A nanobody against the biotin carboxyl carrier protein

A threonine flanked by two prolines marked the site on the target, the biotin carboxyl carrier protein of acetyl-CoA carboxylase from Alphaproteobacteria. Every structure and outcome described here was computed, and none rests on a binding measurement.

Target sequence: MAIIQIVPPVPGILYLSPTPGAALFKQPGDAVAAGETVALVEVMKSFLPVEAEAAGTFVRYLVDNEANVEPDQAVCEIEG

Starting nanobody, numbered sequentially along its chain: EVQLVESGGGLVQAGGSLRLSCVASGIDSLSELSAWYRQPPGNERDWVATIVNGEPFYADSVKGRFTVSRDNAKNTLYLQMNSLEPEDTATYYCWDRVHEIWGQGTLVTVSS

Predicted starting complex, target first:
Amino acid sequence: MAIIQIVPPVPGILYLSPTPGAALFKQPGDAVAAGETVALVEVMKSFLPVEAEAAGTFVRYLVDNEANVEPDQAVCEIEG
Amino acid sequence: EVQLVESGGGLVQAGGSLRLSCVASGIDSLSELSAWYRQPPGNERDWVATIVNGEPFYADSVKGRFTVSRDNAKNTLYLQMNSLEPEDTATYYCWDRVHEIWGQGTLVTVSS
């Protein structure tokens, strides 16, 4: 059992849900499949998925909705 | 002038189906992030479904019954609603993330 940190593919503004008022992509305890979208990052009006690199159990988000993030900044943790 | 116009609402019996459309005008296209919301009578506006780069996301209450889709050539967002229940009665609104605009709404009434 290892903690896996997920980072965004590009710098930008991070969204934890698909639109305002929507449920978060993941909640603590949710199953996560490899390749599953766990957040969105906005760059220049384009929205890119932040995908889990491995399957596991979602632990927590590490940043707030609408935070500015960098590619070396973990945004959530998954327990593999 | 940028406008979103919903259509396809109406009266339907429980278990029935409706397909809502949202046509965008005055813009080059709907953004890559468009959504459906609904406002039940006397209640707050609730999220229903979002499409992001062709990937759909749904509220738990509508999963398996509703399908959101987008036709970029027609600049139209769709909501296919199956197995409708009286709780689905609401005015349905489309929303576009990039332009931050709402449509005027289309009323869906589901009778028991």

At the start, that threonine, Thr19, formed hydrogen bonds with the binder's framework residues Tyr37 and Trp47 and with Thr50 in CDR2, the second of the three binding loops. Around it, the target offered a largely nonpolar surface: Pro18, Pro20 and Phe25 in loops, and Tyr15, Leu40 and Phe47 on strands.

1. With tryptophan in place of Leu33 in CDR1, predicted binding was weaker. Leucine had rested against the target's Thr19 and Phe47, whereas the variant could not be placed reliably. The broad indole ring may have been too bulky there. The starting design remained the current lead.

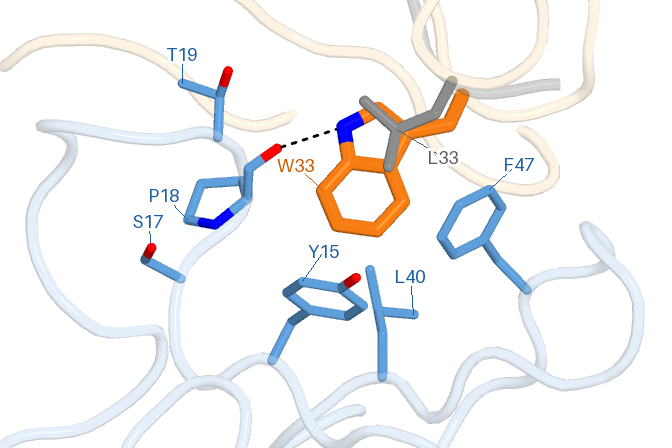
Tryptophan in place of Leu33 near the target's Thr19 and Phe47, with the old side chain gray, the new one orange and target residues blue. Only one of the repeated predictions is pictured each time, with dashes for its possible hydrogen bonds; the text follows the consensus of the predictions, so the two can differ.

2. Tyrosine in place of Thr50 in CDR2, with alanine in place of Val98 in CDR3, gave a predicted loss. Thr50 had touched the target's Pro18 and hydrogen-bonded to Thr19, while Val98 had only grazed the target's Lys45 and Phe47. No dependable binding arrangement emerged. A large ring might have disrupted threonine's compact polar fit, but the edits were not separated.

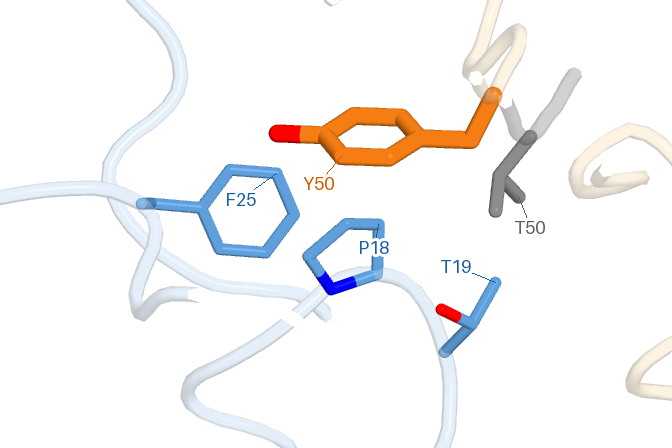
Tyrosine in place of Thr50, with the target's Pro18, Thr19 and Phe25.

3. The modelled interface deteriorated with glutamate in place of Asn53 in CDR2 and, in CDR3, methionine in place of Trp95 and isoleucine in place of Arg97. Asn53 had hydrogen-bonded to the backbone of the target's Phe47, and Trp95 had covered its Thr19 and Pro20. Arg97 had lain against the target's Tyr15 and Phe47, hydrogen-bonding to the former. The variant's placement was uncertain, and no one edit could be blamed.

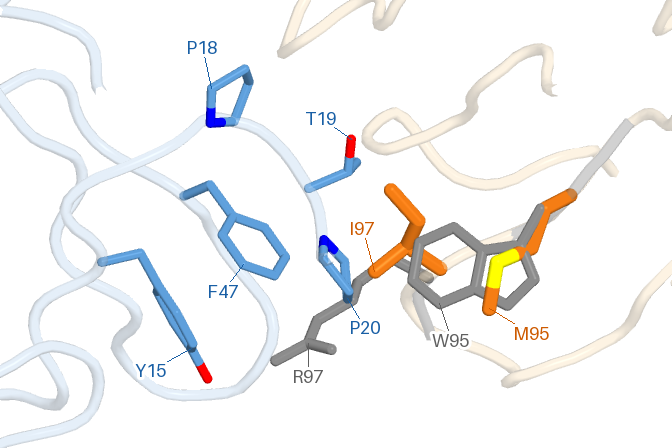
Isoleucine in place of Arg97 and methionine in place of Trp95, overlaid on the earlier design's pose by the target's Tyr15, Pro20 and Phe47.

4. Valine in place of Trp95 made the modelled interaction weaker. The indole had lain over the target's Thr19 and Pro20, and no clear fit was found without it. Aromatic faces pair well with proline rings, and valine was probably too small to substitute.

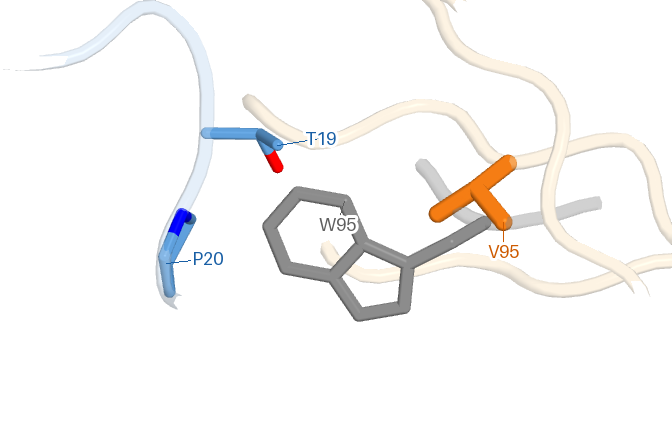
Valine in place of Trp95, beside the target's Thr19 and Pro20.

5. This step put tyrosine in place of Leu33 and glycine in place of Ala35 in CDR1, plus threonine in place of Val52 in CDR2, for a predicted loss. On the target, the leucine had met Thr19 and Phe47, the alanine had brushed Thr19, and the valine had touched Leu40. The new contacts could not be established. Added polarity or a looser backbone could each have contributed.

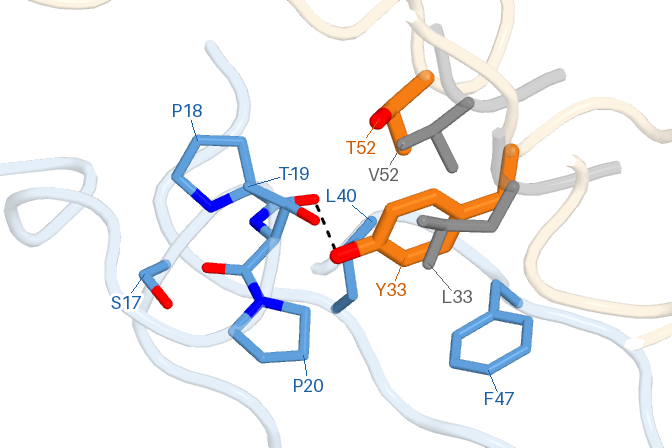
Tyrosine in place of Leu33 and threonine in place of Val52, near the target's Thr19, Leu40 and Phe47.

6. With tyrosine in place of Phe57 in CDR2, predicted binding was stronger. Both rings sat against the target's Pro18 and Phe25, and the binder's Trp47 gained a contact with the target's Gly21. The added hydroxyl showed no hydrogen bond to the target, so the contacts explained the gain only partly. This variant became the current lead.

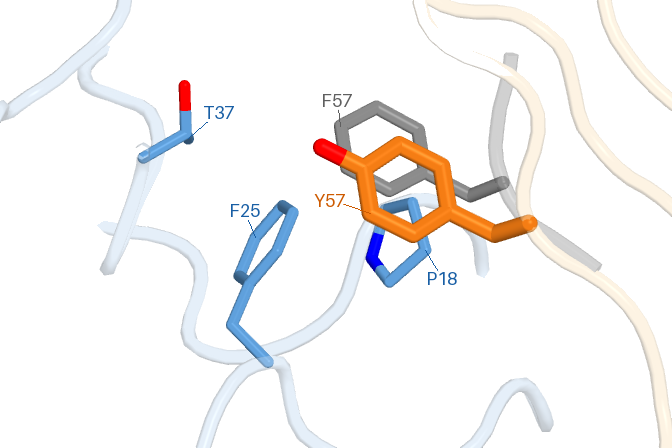
Tyrosine in place of Phe57, with the target's Pro18, Phe25 and Thr37.

7. Leucine in place of Val52 brought a predicted loss. In the current lead, valine touched the target's Pro18 and Leu40. The longer leucine kept Leu40 but traded Pro18 for Phe25, an exchange of nonpolar partners that did not obviously explain the result. Valine stayed.

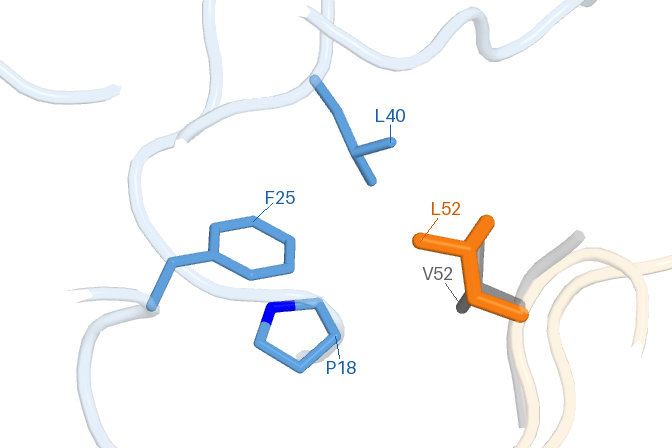
Leucine in place of Val52, among the target's Pro18, Phe25 and Leu40.

8. The modelled interaction got much weaker with methionine in place of Arg97. Arginine had leaned on the target's Phe47 in the current lead, and the variant had no trustworthy placement. Arginine's flat, charged tip can interact favorably with an aromatic ring, which a neutral, flexible chain perhaps could not match.

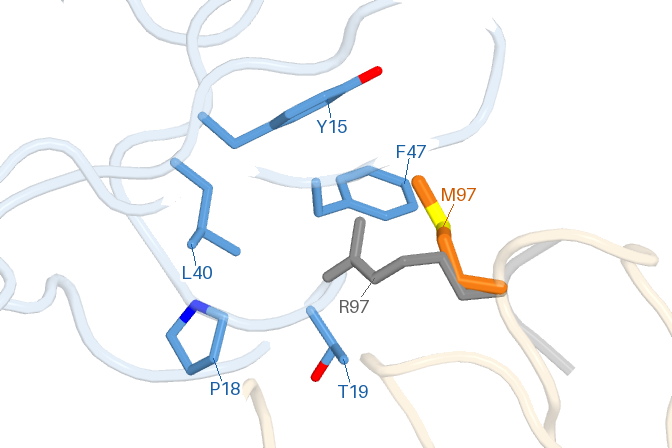
Methionine in place of Arg97, near the target's Tyr15, Thr19 and Phe47.

9. Pairing leucine in place of Val52 with valine in place of Arg97 produced a large predicted loss. The old residues had contacted the target's Pro18 and Leu40, and its Phe47, respectively, but where the new ones sat was unclear. The result agreed with the earlier single edits at both positions.

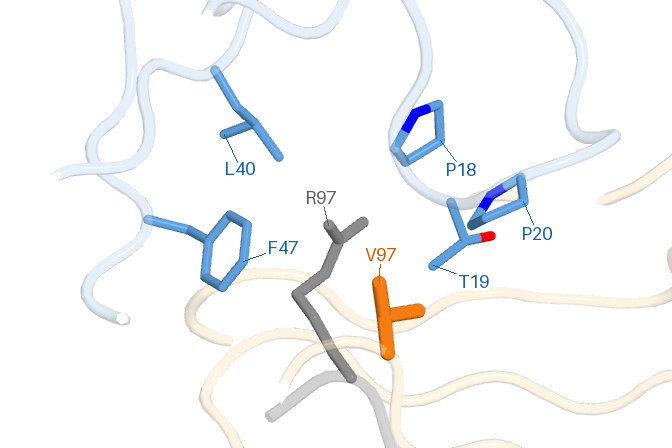
Valine in place of Arg97, superimposed on the earlier design's pose near the target's Thr19 and Phe47.

10. Glutamine in place of Glu32 in CDR1, isoleucine in place of Thr50 and valine in place of Tyr57 left predicted binding far weaker. Glu32 had made no lasting target contact. The other edits removed a hydroxyl bonded to the target's Thr19 and a ring set against its Pro18 and Phe25. Either removal might explain why no convincing complex emerged.

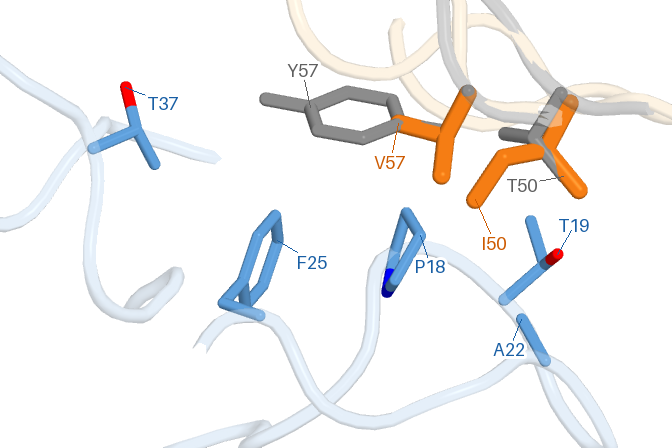
Isoleucine in place of Thr50 and valine in place of Tyr57, overlaid on the earlier design's pose by the target's Pro18, Thr19 and Phe25.

11. The modelled interface deteriorated sharply with leucine in place of Val52, alanine in place of Tyr57 and threonine in place of Arg97. Together, the old side chains had covered the target's Pro18, Phe25, Leu40 and Phe47. The variant found no settled orientation, plausibly because alanine and threonine offered much less packing surface.

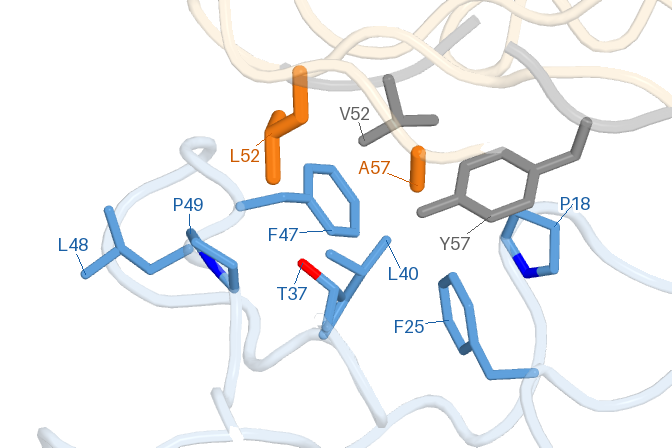
Leucine in place of Val52 and alanine in place of Tyr57, with the target's Pro18, Phe25 and Leu40.

12. Methionine in place of Glu32, methionine in place of Tyr57 and lysine in place of Arg97 led to a large predicted loss. Only the tyrosine and arginine had held steady contacts, with the target's Pro18, Phe25 and Phe47, and the variant's contacts were unresolved. Keeping a positive charge at binder position 97 was not enough in this combination.

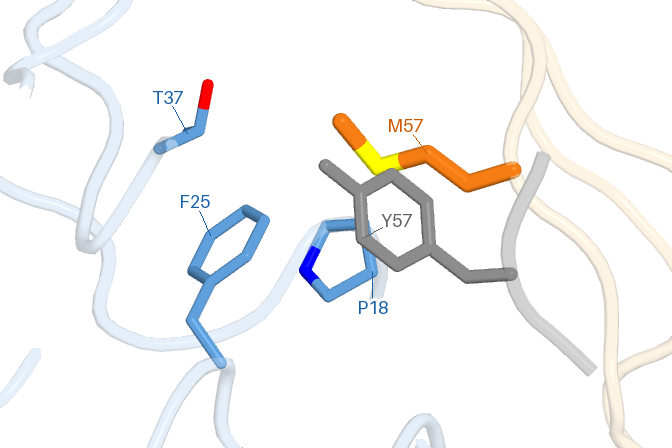
Methionine in place of Tyr57, beside the target's Pro18, Phe25 and Thr37.

13. Pairing isoleucine in place of Leu33 with leucine in place of Val52 improved the modelled interface. Leu33 had no consistent contact in the current lead, whereas isoleucine reached the target's Leu40 and Phe47. Leu52 kept valine's contacts with the target's Pro18 and Leu40 and added Phe25. Since Leu52 alone had been a predicted loss, isoleucine's different branching apparently helped the pair fit this hydrophobic patch. Both edits were carried forward.

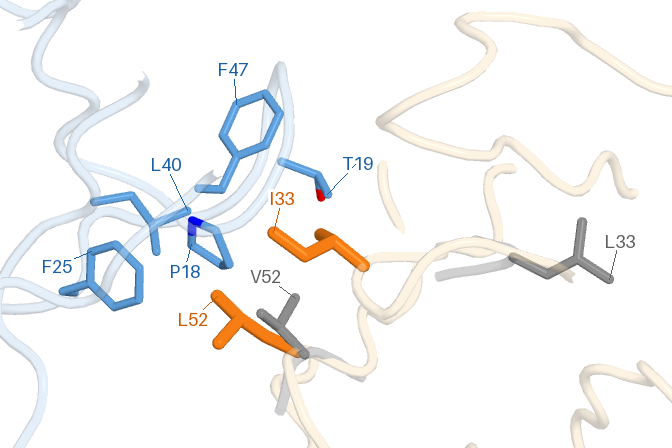
Isoleucine in place of Leu33 and leucine in place of Val52, with the old binder overlaid on the new pose by the target's Phe25, Leu40 and Phe47.

14. With lysine in place of Tyr57, the modelled interaction got much weaker. Tyrosine had nestled against the target's Pro18 and Phe25, but lysine only skimmed Pro18. A flexible, charged chain seemed a poor partner for those nonpolar rings.

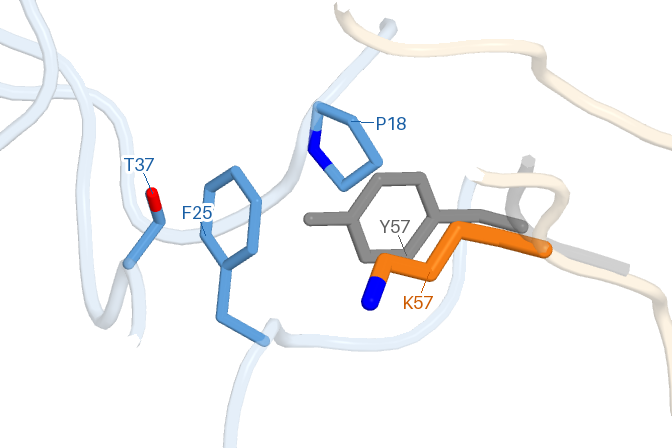
Lysine in place of Tyr57, near the target's Pro18, Phe25 and Thr37.

15. Aspartate in place of Tyr57 and methionine in place of Arg97 made predicted binding far weaker. The tyrosine had covered the target's Pro18 and Phe25, while the arginine had touched its Phe47 and hydrogen-bonded to its Pro18 backbone. The variant could not be positioned with confidence, perhaps because aspartate lacked the ring and methionine the hydrogen-bond donor.

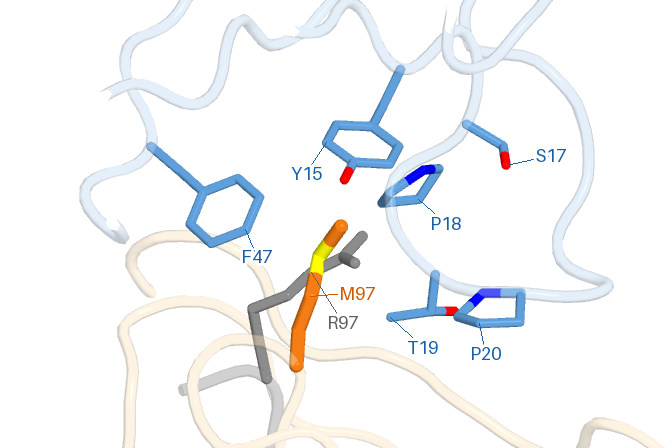
Methionine in place of Arg97, with the target's Tyr15, Pro18 and Phe47.

16. Phenylalanine in place of Leu52, leucine in place of Arg97 and glycine in place of Glu100 in CDR3 caused a large predicted loss. Leu52 had fitted among the target's Pro18, Phe25 and Leu40, while Glu100 had no regular partner there. No reliable complex was obtained. Crowding by phenylalanine and removal of arginine's contacts with the target's Pro18 and Phe47 were both possible causes.

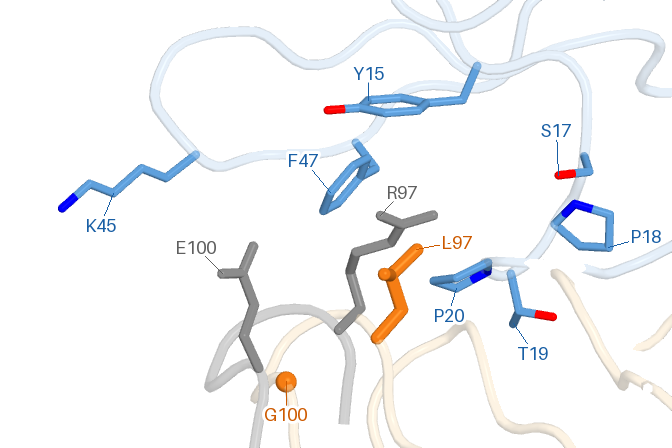
Leucine in place of Arg97 and glycine in place of Glu100, with the target's Tyr15, Lys45 and Phe47.

17. Threonine in place of Pro56 in CDR2 left predicted binding essentially unchanged. Neither residue engaged the target steadily. The binder's neighboring Glu55 gained a hydrogen bond to the target's Thr37 without evident benefit, and the current lead was kept.

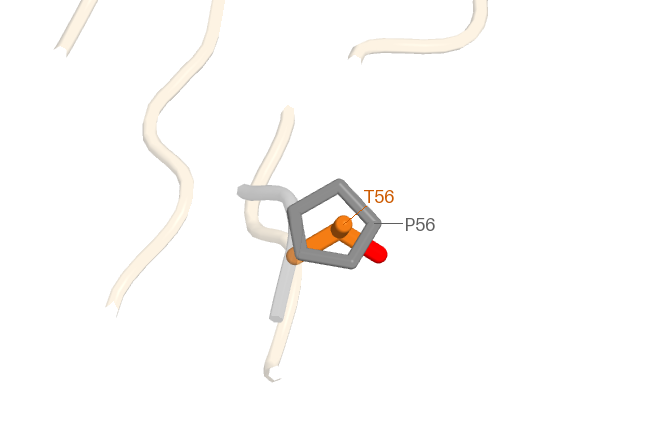
Threonine in place of Pro56, with no target residue near enough to be drawn.

18. Isoleucine in place of Asp28 in CDR1, threonine in place of Pro56 and tyrosine in place of Trp95 yielded a predicted gain. Binder positions 28 and 56 had no persistent target contact before or after. Tyrosine kept an aromatic ring on the target's Pro20 but gave up Thr19, which the binder's Arg97 now touched while losing its hydrogen bond to the target's Pro18 backbone. The smaller ring may have allowed repacking, though no single edit could be credited. All three were kept.

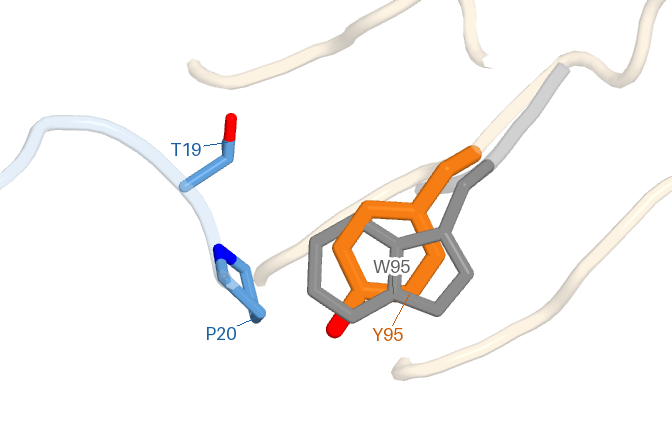
Tyrosine in place of Trp95, beside the target's Thr19 and Pro20.

The design from step 18 was the best overall, carrying Ile28, Ile33, Leu52, Thr56, Tyr57 and Tyr95. Its predicted binding was far stronger than the starting design's, although confidence in the modelled interface was only moderate.

Final sequence: EVQLVESGGGLVQAGGSLRLSCVASGIISLSEISAWYRQPPGNERDWVATILNGETYYADSVKGRFTVSRDNAKNTLYLQMNSLEPEDTATYYCYDRVHEIWGQGTLVTVSS

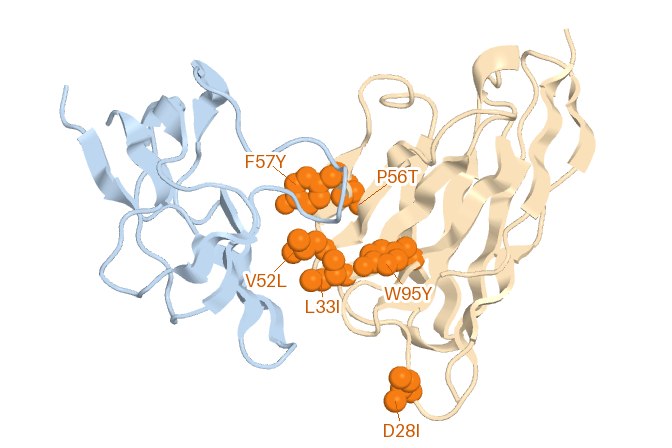
The whole final complex, with the target pale blue, the binder pale orange and side chains that differ from the start as orange spheres.

The predictions favored a binder that hydrogen-bonded to the target's Thr19 and covered the nonpolar surface around it. The binder's Tyr37 and Thr50 supplied those bonds, while its Trp47 lay along the target's Gly21 to Ala23. Aromatic rings suited binder position 57, against the target's Pro18 and Phe25, and position 95, against its Pro20. Branched aliphatic side chains suited the patch around the target's Leu40 and Phe47, with the binder's Leu52 favored only alongside Ile33. Arginine was preferred at binder position 97, against the target's Phe47, and every variant replacing it was a predicted loss. The clearest things to avoid in the binder were removing that arginine, lysine at 57, a small side chain such as valine at 95, and a bulky ring at 33.